# A Nanobody Against a Leucine-Rich Face: A Worked Example in Binder Design

One lysine stands out on the surface studied here. It is the only positively charged residue in a patch made mostly of leucines and a few acidic side chains, and in the starting complex an aspartate of the binder sits against it. The patch belongs to the Roadblock/LAMTOR2 domain-containing protein from *Thermofilum pendens*. The binder is a nanobody, a single antibody domain that makes contact mainly through three loops, CDR1 to CDR3.

Structures and outcomes alike are computed: each verdict condenses how a predictive model sees the interface, and none is a laboratory result.

Target sequence: MSKPLVEIEELTTESVTKLLLSLGAERVAVFSEDWKLLFAHPTEEEGDSLKSIGASLSIFLDESSPWLFLRREERTVVLVKVEGAFIVVEGDIKPSDADLVVLLGRLLVE

Starting nanobody: QVQLVETGGGLVQPGGSLRLSCTASGFTLSTYLNTWYRQAPGKQRELVAVILPGGDWTNYTDSVRGRFTISRDNTKNMVYLQMNSLKPEDTAVYYCNVAGLDSWGQGTQVTVSS

This is the structural model for those sequences.
Amino acid sequence: MSKPLVEIEELTTESVTKLLLSLGAERVAVFSEDWKLLFAHPTEEEGDSLKSIGASLSIFLDESSPWLFLRREERTVVLVKVEGAFIVVEGDIKPSDADLVVLLGRLLVE
Amino acid sequence: QVQLVETGGGLVQPGGSLRLSCTASGFTLSTYLNTWYRQAPGKQRELVAVILPGGDWTNYTDSVRGRFTISRDNTKNMVYLQMNSLKPEDTAVYYCNVAGLDSWGQGTQVTVSS
């Protein structure tokens, strides 16, 4: 089932989130370096639920690989580290879309 | 049904330039996030460039930054990829797309060889 294309008039947290959803994201969260929730979609509860897997995976990041893509069956987690924040995106995201999801995730902060 | 058509590929020597064009039938490109991807033999398809509606923001993969420029001409409903200082590692089939679209065009072959 194809998802509707997303029209964008301007770059906002809302429009970036809609683009992520169009690529298969279901839950999106931004955390501080101390893992305090800064932004969540669709709800704070659902976004905060990403904390444990985000924090667990973050130990595999470094300066040369500030993001990772983990897919098991139909479940995908994309973790992105930027200065001051972690972005966690979860859903059914195709490997071919990983680069774009990472880029869009960064736009939620930068 | 949305169709994307890539043109402008070809054989070029290292250091040369090409301009790729992307057009769409059945819808207007300017309101979407437009992308260029490439796929070299034996490799996964990779993002090359993106441009936001309005053209105010663009971004590129590190290997092409400073050499490639994505642009849009809304009056012609076209998106371009200007490719300068081409290197053999740029050899690939290039595809344009819009974020969220599940289908791909045939692409246009770029071959950089001496």

Residues are numbered sequentially along each chain, not by an antibody scheme. The lysine is the target's Lys94, paired with Asp102 in CDR3 of the binder. In CDR1, Thr31 and Tyr32 lie along the target strand from Leu5 to Ile8. In CDR2, Val50, Leu52, Pro53, Trp57 and Asn59 meet target residues Ile8, Leu11, Leu103 and Leu107. Val98 and Leu101 of CDR3 touch the target's Leu5, and framework Leu47 rests on its Asp99 and Leu100.

Each design below changes the best one so far, called the parent.

## 1. Thr35Glu + Leu52Ile

The model suggests that Thr35Glu + Leu52Ile leaves affinity for the target far lower than before, so the parent stayed. In the parent, Thr35 of CDR1 made only slight contact with target Leu100, while Leu52 of CDR2 covered target Leu11. Neither new side chain could be placed reliably. Glutamate brings a charge toward a leucine, which probably did not help, but the pair cannot be separated here.

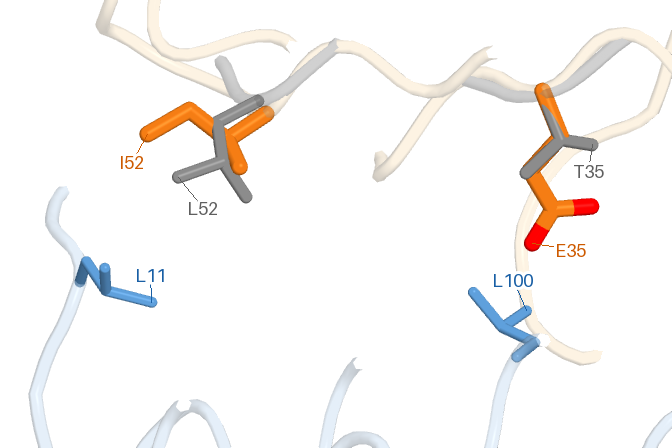
Thr35Glu and Leu52Ile laid onto the earlier design's pose, with old side chains in gray, new ones in orange, and target residues Leu11 and Leu100 in blue. Here and below, any dashes link polar atoms that lie close in one sampled model; the discussion ignores those that don't recur across predictions.

## 2. Trp57Val

Predicted affinity class for Trp57Val: compromised. The parent was kept. Trp57, in CDR2, had lain against the target's Leu103 and Leu107, offering a broad aromatic surface to two greasy side chains. Valine is also hydrophobic but much smaller, and the model gave it no dependable position. The likely reason for the loss is that too little surface remained to cover the leucines.

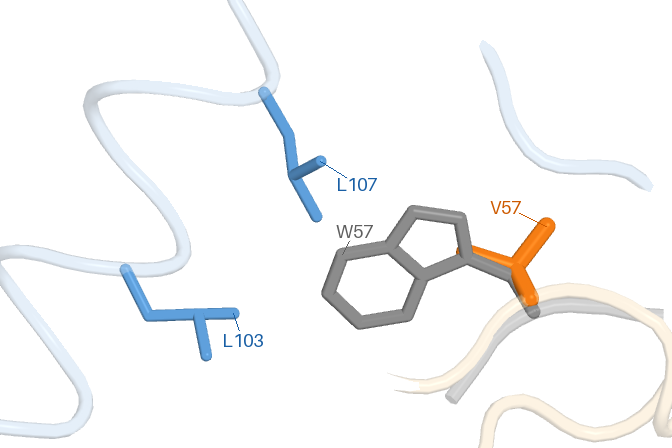
Trp57Val in CDR2, beside target residues Leu103 and Leu107.

## 3. Thr35Trp + Asp102Trp

Once Thr35Trp + Asp102Trp is introduced, the predicted interaction between this binder and the target weakens greatly. The design was set aside. Thr35 had only grazed target Leu100, and Asp102 had formed the salt bridge with target Lys94. Tryptophan carries no charge, so it cannot replace that salt bridge, and at position 35 it is far bulkier than threonine. Neither tryptophan was confidently placed, and the two effects remain entangled.

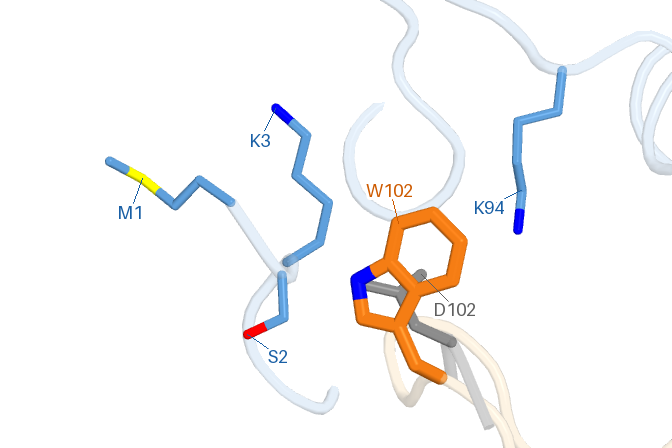
Asp102Trp in CDR3, near target residues Met1, Ser2, Lys3 and Lys94.

## 4. Tyr32Pro

Tyr32Pro in the binder is expected to lower affinity for the target, and the parent was retained. Tyr32 of CDR1 had been in contact with the target's Leu5, Val6 and Glu7, with a hydrogen bond to Glu7 as well. Proline has neither an aromatic ring nor a hydroxyl group, so it probably could not stand in for either kind of contact. The model found no trustworthy arrangement for it.

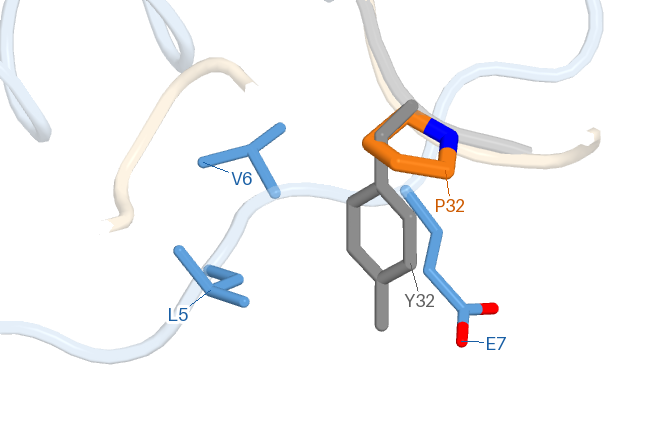
Tyr32Pro laid onto the earlier design's pose, with target residues Leu5, Val6 and Glu7.

## 5. Tyr32Arg + Val50Thr

The model suggests that Tyr32Arg + Val50Thr leaves affinity for the target lower than before. The parent was unchanged. Arginine could in principle attract target Glu7, yet it lacks the aromatic ring that had covered Leu5 and Val6. Val50, in CDR2, had touched target Leu103, and threonine is more polar. Both replacements were placed without confidence, so the share of the loss due to each is unknown.

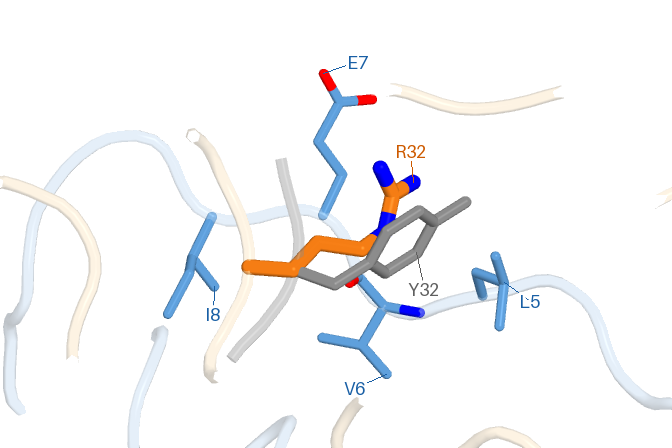
Tyr32Arg in CDR1, with target residues Leu5, Val6, Glu7 and Ile8.

## 6. Leu52Ser

Predicted affinity class for Leu52Ser: improved, and by a wide margin. This design became the new parent. Ser52 still touched target Leu11, as Leu52 had, so the gain does not come from a new contact at this position. Changes appeared around it: Thr31 gained a hydrogen bond to target Glu7, Leu33 reached target Leu104, and Trp57 moved from Leu103 to Leu11. In exchange, Tyr32 lost its hydrogen bond to Glu7 and Val50 its contact with Leu103. Serine is smaller than leucine, which may have let the neighboring side chains settle closer.

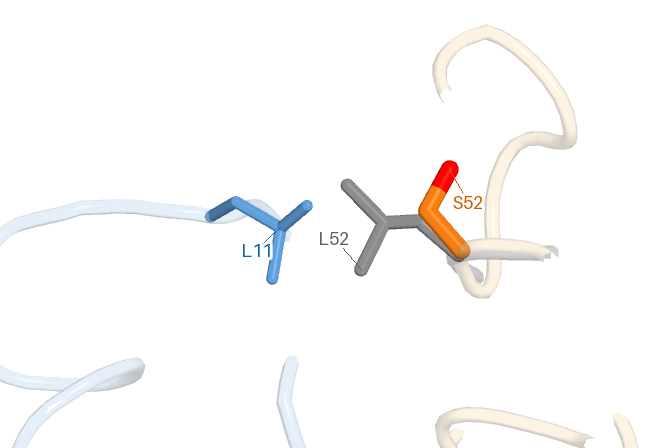
Leu52Ser in CDR2, beside target residue Leu11.

## 7. Ala99Gly

Once Ala99Gly is introduced, the predicted interaction between this binder and the target weakens greatly. The parent, now carrying Ser52, was kept. Ala99 of CDR3 had lightly touched the target's Leu5, Leu19, Ser22, Leu23 and Leu100. Gly99 had slight contact only with Leu23, Asp97 and Leu100, and the whole binder shifted on the target. Thr31 lost its hydrogen bond to Glu7, and Leu33 lost Leu104. Glycine has no side chain to offer these leucines, a plausible source of the loss.

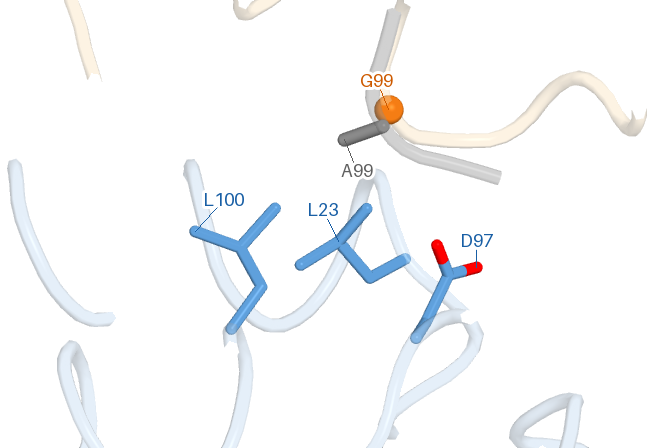
Ala99Gly in CDR3, the old binder laid onto the new pose, with target residues Leu23, Asp97 and Leu100.

## 8. Phe27Pro + Val98Thr

Phe27Pro + Val98Thr in the binder is expected to lower affinity for the target substantially, so the parent remained in place. Phe27 in CDR1 and Val98 in CDR3 had both rested on target Leu5, and neither replacement held a lasting contact. The hydrogen bond from Thr31 to Glu7 and the salt bridge between Asp102 and Lys94 also vanished. Two hydrophobic side chains had been removed from one leucine, which probably weakened that edge, though the design cannot say which mattered more.

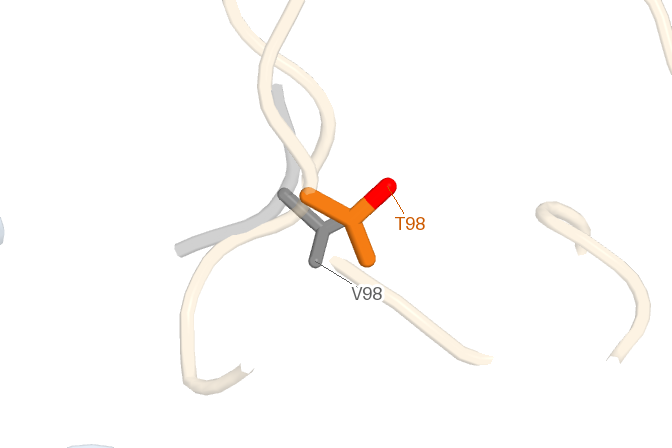
Val98Thr in CDR3, the old binder laid onto the new pose, with no target residue close enough to be drawn.

## 9. Ala99Val

The model suggests that Ala99Val leaves affinity for the target higher than before. The mutation was carried forward, and the parent now held Ser52 and Val99. Where alanine had made only light contact, valine pressed firmly against target Leu19, Leu23 and Leu100. Leu33 exchanged Leu104 for Ile8, and Ser52 no longer rested on Leu11. The likely benefit is simple: a larger hydrophobic side chain gives three leucines more to bury against.

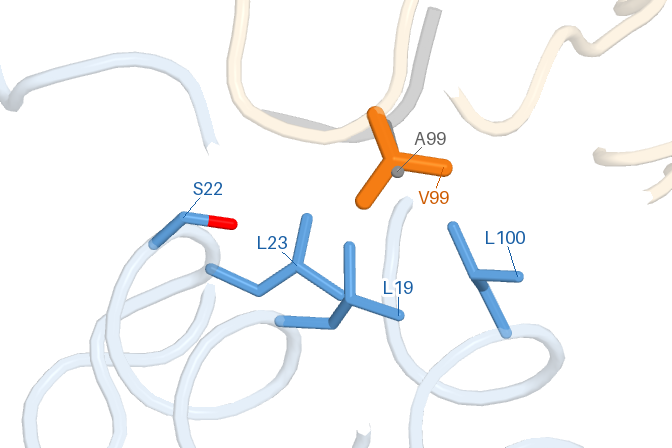
Ala99Val in CDR3, with target residues Leu19, Ser22, Leu23 and Leu100.

## 10. Tyr32Gly

Predicted affinity class for Tyr32Gly: severely compromised. The parent was not replaced. Tyr32 had covered target Leu5, Val6 and Glu7, whereas Gly32 had only a faint contact with Val6. Ser52 returned to Leu11, but Leu33 left Ile8, Val50 left Leu100, and framework Tyr37 lost its hydrogen bond to target Asp97. Removing the entire aromatic side chain probably left this edge of the interface uncovered.

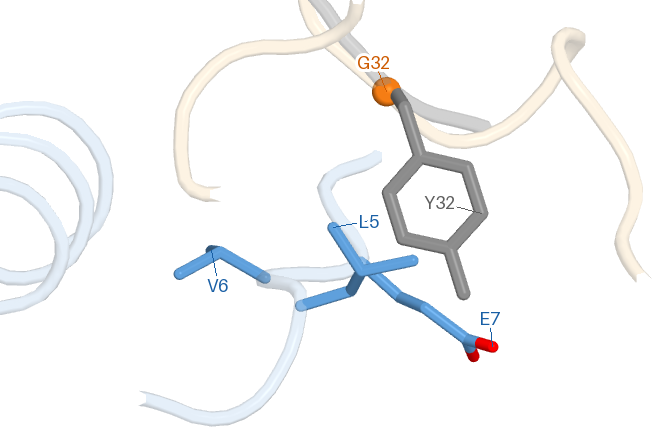
Tyr32Gly in CDR1, with target residues Leu5, Val6 and Glu7.

## 11. Thr31Lys + Thr58Ser

Once Thr31Lys + Thr58Ser is introduced, the predicted interaction between this binder and the target persists essentially unaltered. With no gain, the parent stayed. Lys31 lost the hydrogen bond that Thr31 had made to target Glu7, but it remained against that residue, and the hydrogen bond between its backbone and that of Ile8 survived. Position 58, in CDR2, had no steady contact before or after. The retained contacts may account for the small effect.

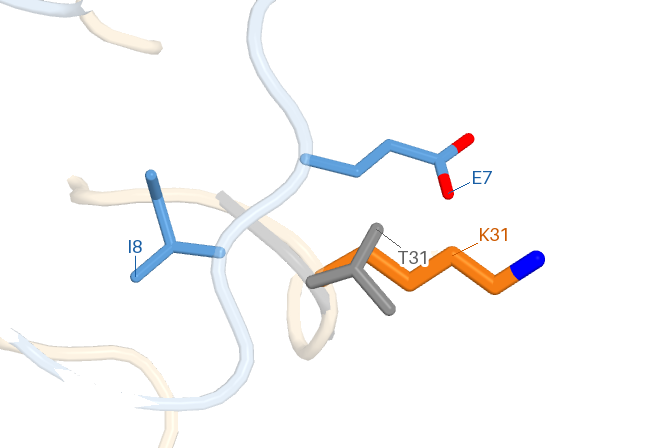
Thr31Lys in CDR1, with target residues Glu7 and Ile8.

## 12. Asp102Ala

Asp102Ala in the binder is expected to leave affinity for the target about where it was, and the parent was retained. Alanine has no charge, so the salt bridge with target Lys94 disappeared and nothing lasting took its place. The most conspicuous charge pair of the starting complex therefore seems to add little to the predicted affinity, at least in this parent.

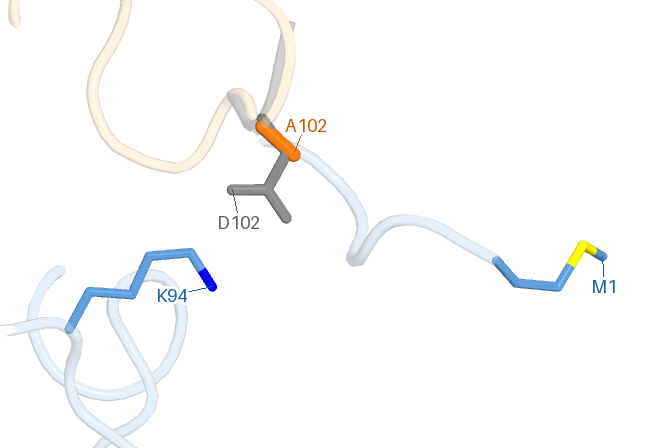
Asp102Ala in CDR3, near target residues Met1 and Lys94.

## 13. Phe27Arg + Leu33Ile

The model suggests that Phe27Arg + Leu33Ile leaves affinity for the target far lower than before. The parent was kept. Ile33 held the same partners as Leu33, target Ile8 and Leu19. Arg27, by contrast, lost the contact that Phe27 had made with target Leu5. A charged side chain is a poor substitute for an aromatic one beside a leucine, so position 27 is the likelier source of the loss, although the pair does not prove it.

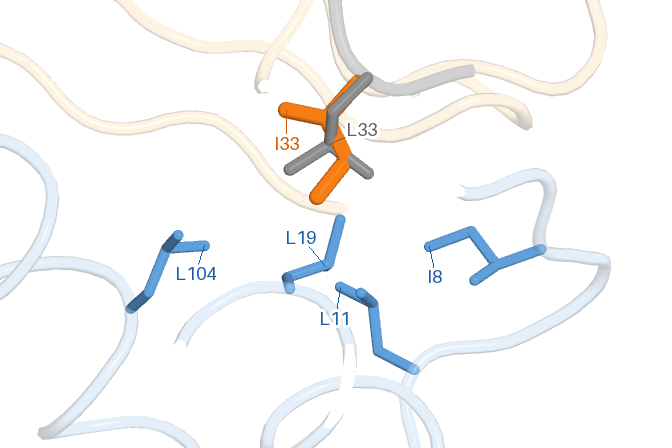
Leu33Ile in CDR1, with target residues Ile8, Leu11, Leu19 and Leu104.

## 14. Thr35Ile

Predicted affinity class for Thr35Ile: severely compromised. The parent was unchanged. The direct contact hardly differed, since both side chains only brushed target Leu100. The losses lay elsewhere: Leu33 came away from Ile8 and Leu19, and Tyr37 lost its hydrogen bond to Asp97. Isoleucine is larger than threonine, and the extra bulk may have disturbed these neighbors.

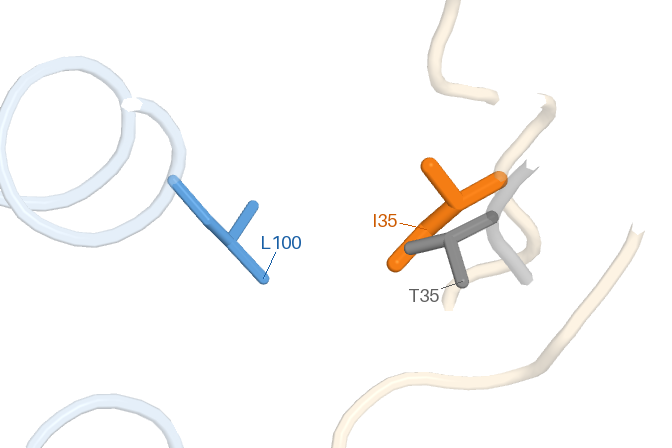
Thr35Ile in CDR1, beside target residue Leu100.

## 15. Tyr32Thr + Pro53Asp

Once Tyr32Thr + Pro53Asp is introduced, the predicted interaction between this binder and the target weakens greatly, and the design was not carried forward. Tyr32 had covered target Leu5, Val6 and Glu7, and Pro53 of CDR2 had rested on Ile8. Threonine lacks the aromatic ring, and aspartate puts a negative charge near a hydrophobic residue. Either could have contributed; the model placed neither with confidence.

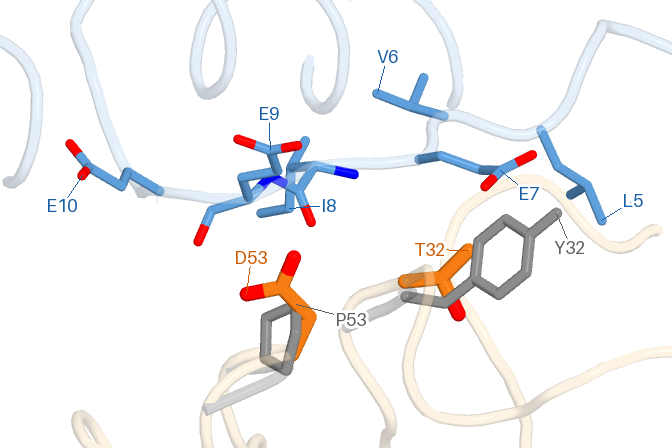
Tyr32Thr and Pro53Asp laid onto the earlier design's pose, with target residues Leu5, Val6, Glu7, Ile8, Glu9 and Glu10.

## 16. Trp57Phe

Trp57Phe in the binder is expected to lower affinity for the target substantially. The parent stayed. Phe57 kept both of tryptophan's partners, target Leu11 and Leu107, so its own contacts do not explain the size of the drop. Other contacts were lost: Leu33 with Ile8, Val50 with Leu100, and the hydrogen bond from Tyr37 to Asp97. Phenylalanine is aromatic but smaller, and it may not support the surrounding arrangement as well.

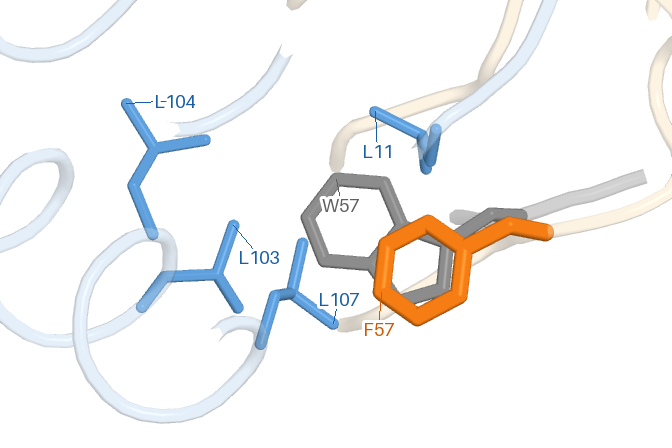
Trp57Phe in CDR2, with target residues Leu11, Leu103, Leu104 and Leu107.

## 17. Pro53Thr + Leu101Lys

The model suggests that Pro53Thr + Leu101Lys leaves affinity for the target higher than before. Both mutations entered the parent, joining Ser52 and Val99. Thr53 stayed on target Ile8 and Lys101 on target Leu5, the latter presumably through the carbon chain of the lysine. Leu33 gained target Leu11, while Val98 gave up Leu5. The contacts do not show which mutation brought the improvement.

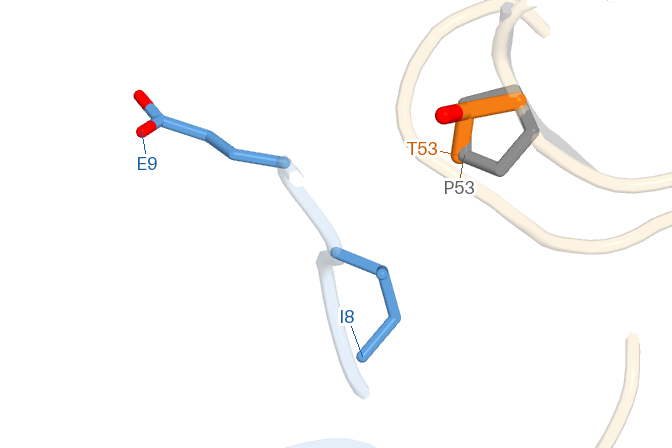
Pro53Thr in CDR2, with target residues Ile8 and Glu9.

## 18. Trp57Tyr

Predicted affinity class for Trp57Tyr: severely compromised. The parent was kept. Trp57 now spanned target Leu11, Leu104 and Leu107, and Tyr57 lost the middle one. Framework Gln44 also left target Pro95, while Val98 regained Leu5 without rescuing the design. Tyrosine is smaller and more polar than tryptophan, which probably suits a cluster of leucines less well.

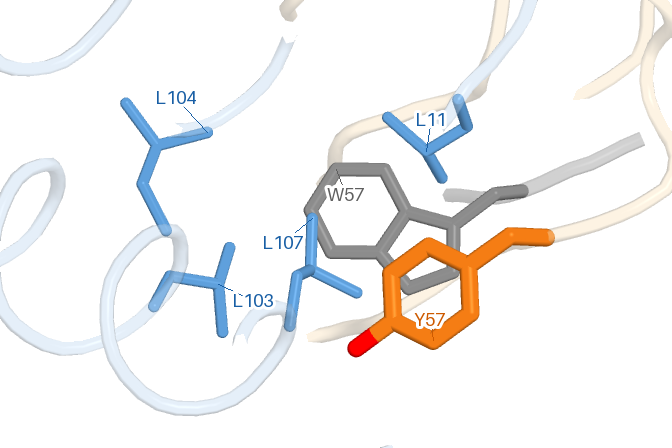
Trp57Tyr in CDR2, with target residues Leu11, Leu103, Leu104 and Leu107.

## 19. Ser52Ile

Once Ser52Ile is introduced, the predicted interaction between this binder and the target weakens greatly, and the parent stood. Ile52 actually made more contact than Ser52, meeting target Ile8 and Leu11, and Thr53 gained a hydrogen bond to the backbone of Ile8. Yet Phe27 lost Leu5, Thr31 lost Glu7, and Leu33 lost Ile8. The bulkier side chain may have gained its own contacts at the expense of CDR1.

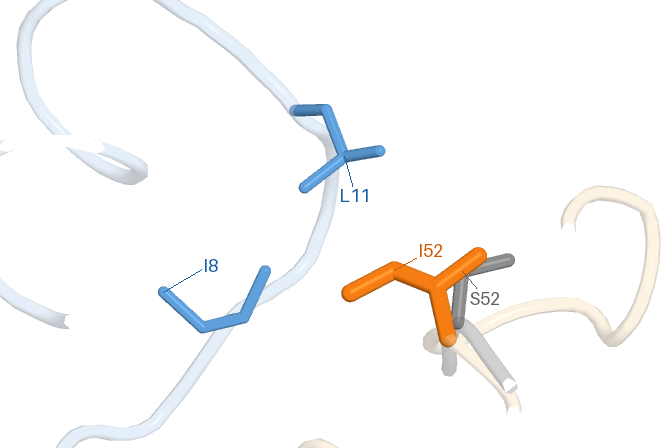
Ser52Ile in CDR2, with target residues Ile8 and Leu11.

## The final design

The best design was the parent from design 17, carrying Leu52Ser, Pro53Thr, Ala99Val and Leu101Lys. Its predicted affinity is far higher than that of the starting nanobody, and the model is confident in its interface. Whether it binds in reality is unknown.

Final nanobody: QVQLVETGGGLVQPGGSLRLSCTASGFTLSTYLNTWYRQAPGKQRELVAVISTGGDWTNYTDSVRGRFTISRDNTKNMVYLQMNSLKPEDTAVYYCNVVGKDSWGQGTQVTVSS

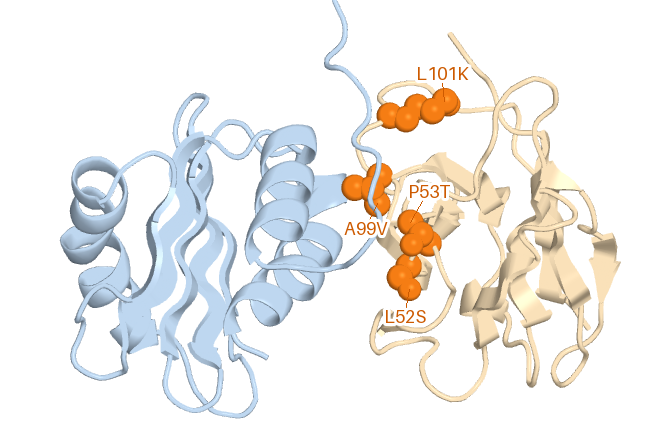
The whole final complex, with the target in pale blue, the binder in pale orange, and the side chains that differ from the start as orange spheres.

## What this target wants from a binder

The predictions favor a binder that covers the target's leucines with well-fitted hydrophobic side chains. Position 57 in CDR2 should keep its tryptophan: valine, phenylalanine and tyrosine, each tested alone, all lowered the predicted affinity. Position 32 in CDR1 favors tyrosine over the target's Leu5, Val6 and Glu7. Proline and glycine failed there on their own, and arginine and threonine failed in pairs. Position 99 in CDR3 favors a modest hydrophobic side chain, with valine ahead of alanine and alanine ahead of glycine.

Size matters in the other direction at positions 52 and 35. Serine suits position 52 better than leucine or isoleucine, even though isoleucine made more contacts there. Threonine is favored at position 35, where isoleucine alone was poor and glutamate and tryptophan were poor in pairs. Contact at a single position is therefore an incomplete guide: a side chain must also leave its neighbors in place. The hydrogen bond from Tyr37 to target Asp97 deserves particular care, since it was lost in several of the weaker designs, though Tyr37 itself was never changed.

Some advice must stay tentative. Phenylalanine at position 27 looks worth keeping beside target Leu5, but both of its replacements came with a second mutation. Thr53 and Lys101 are favored as a pair, with no way to divide the credit. The salt bridge to Lys94 appears optional, since Asp102Ala changed little. The predictions favor securing the hydrophobic contacts first, and avoiding added bulk at positions 35 and 52 or lost bulk at positions 32, 57 and 99.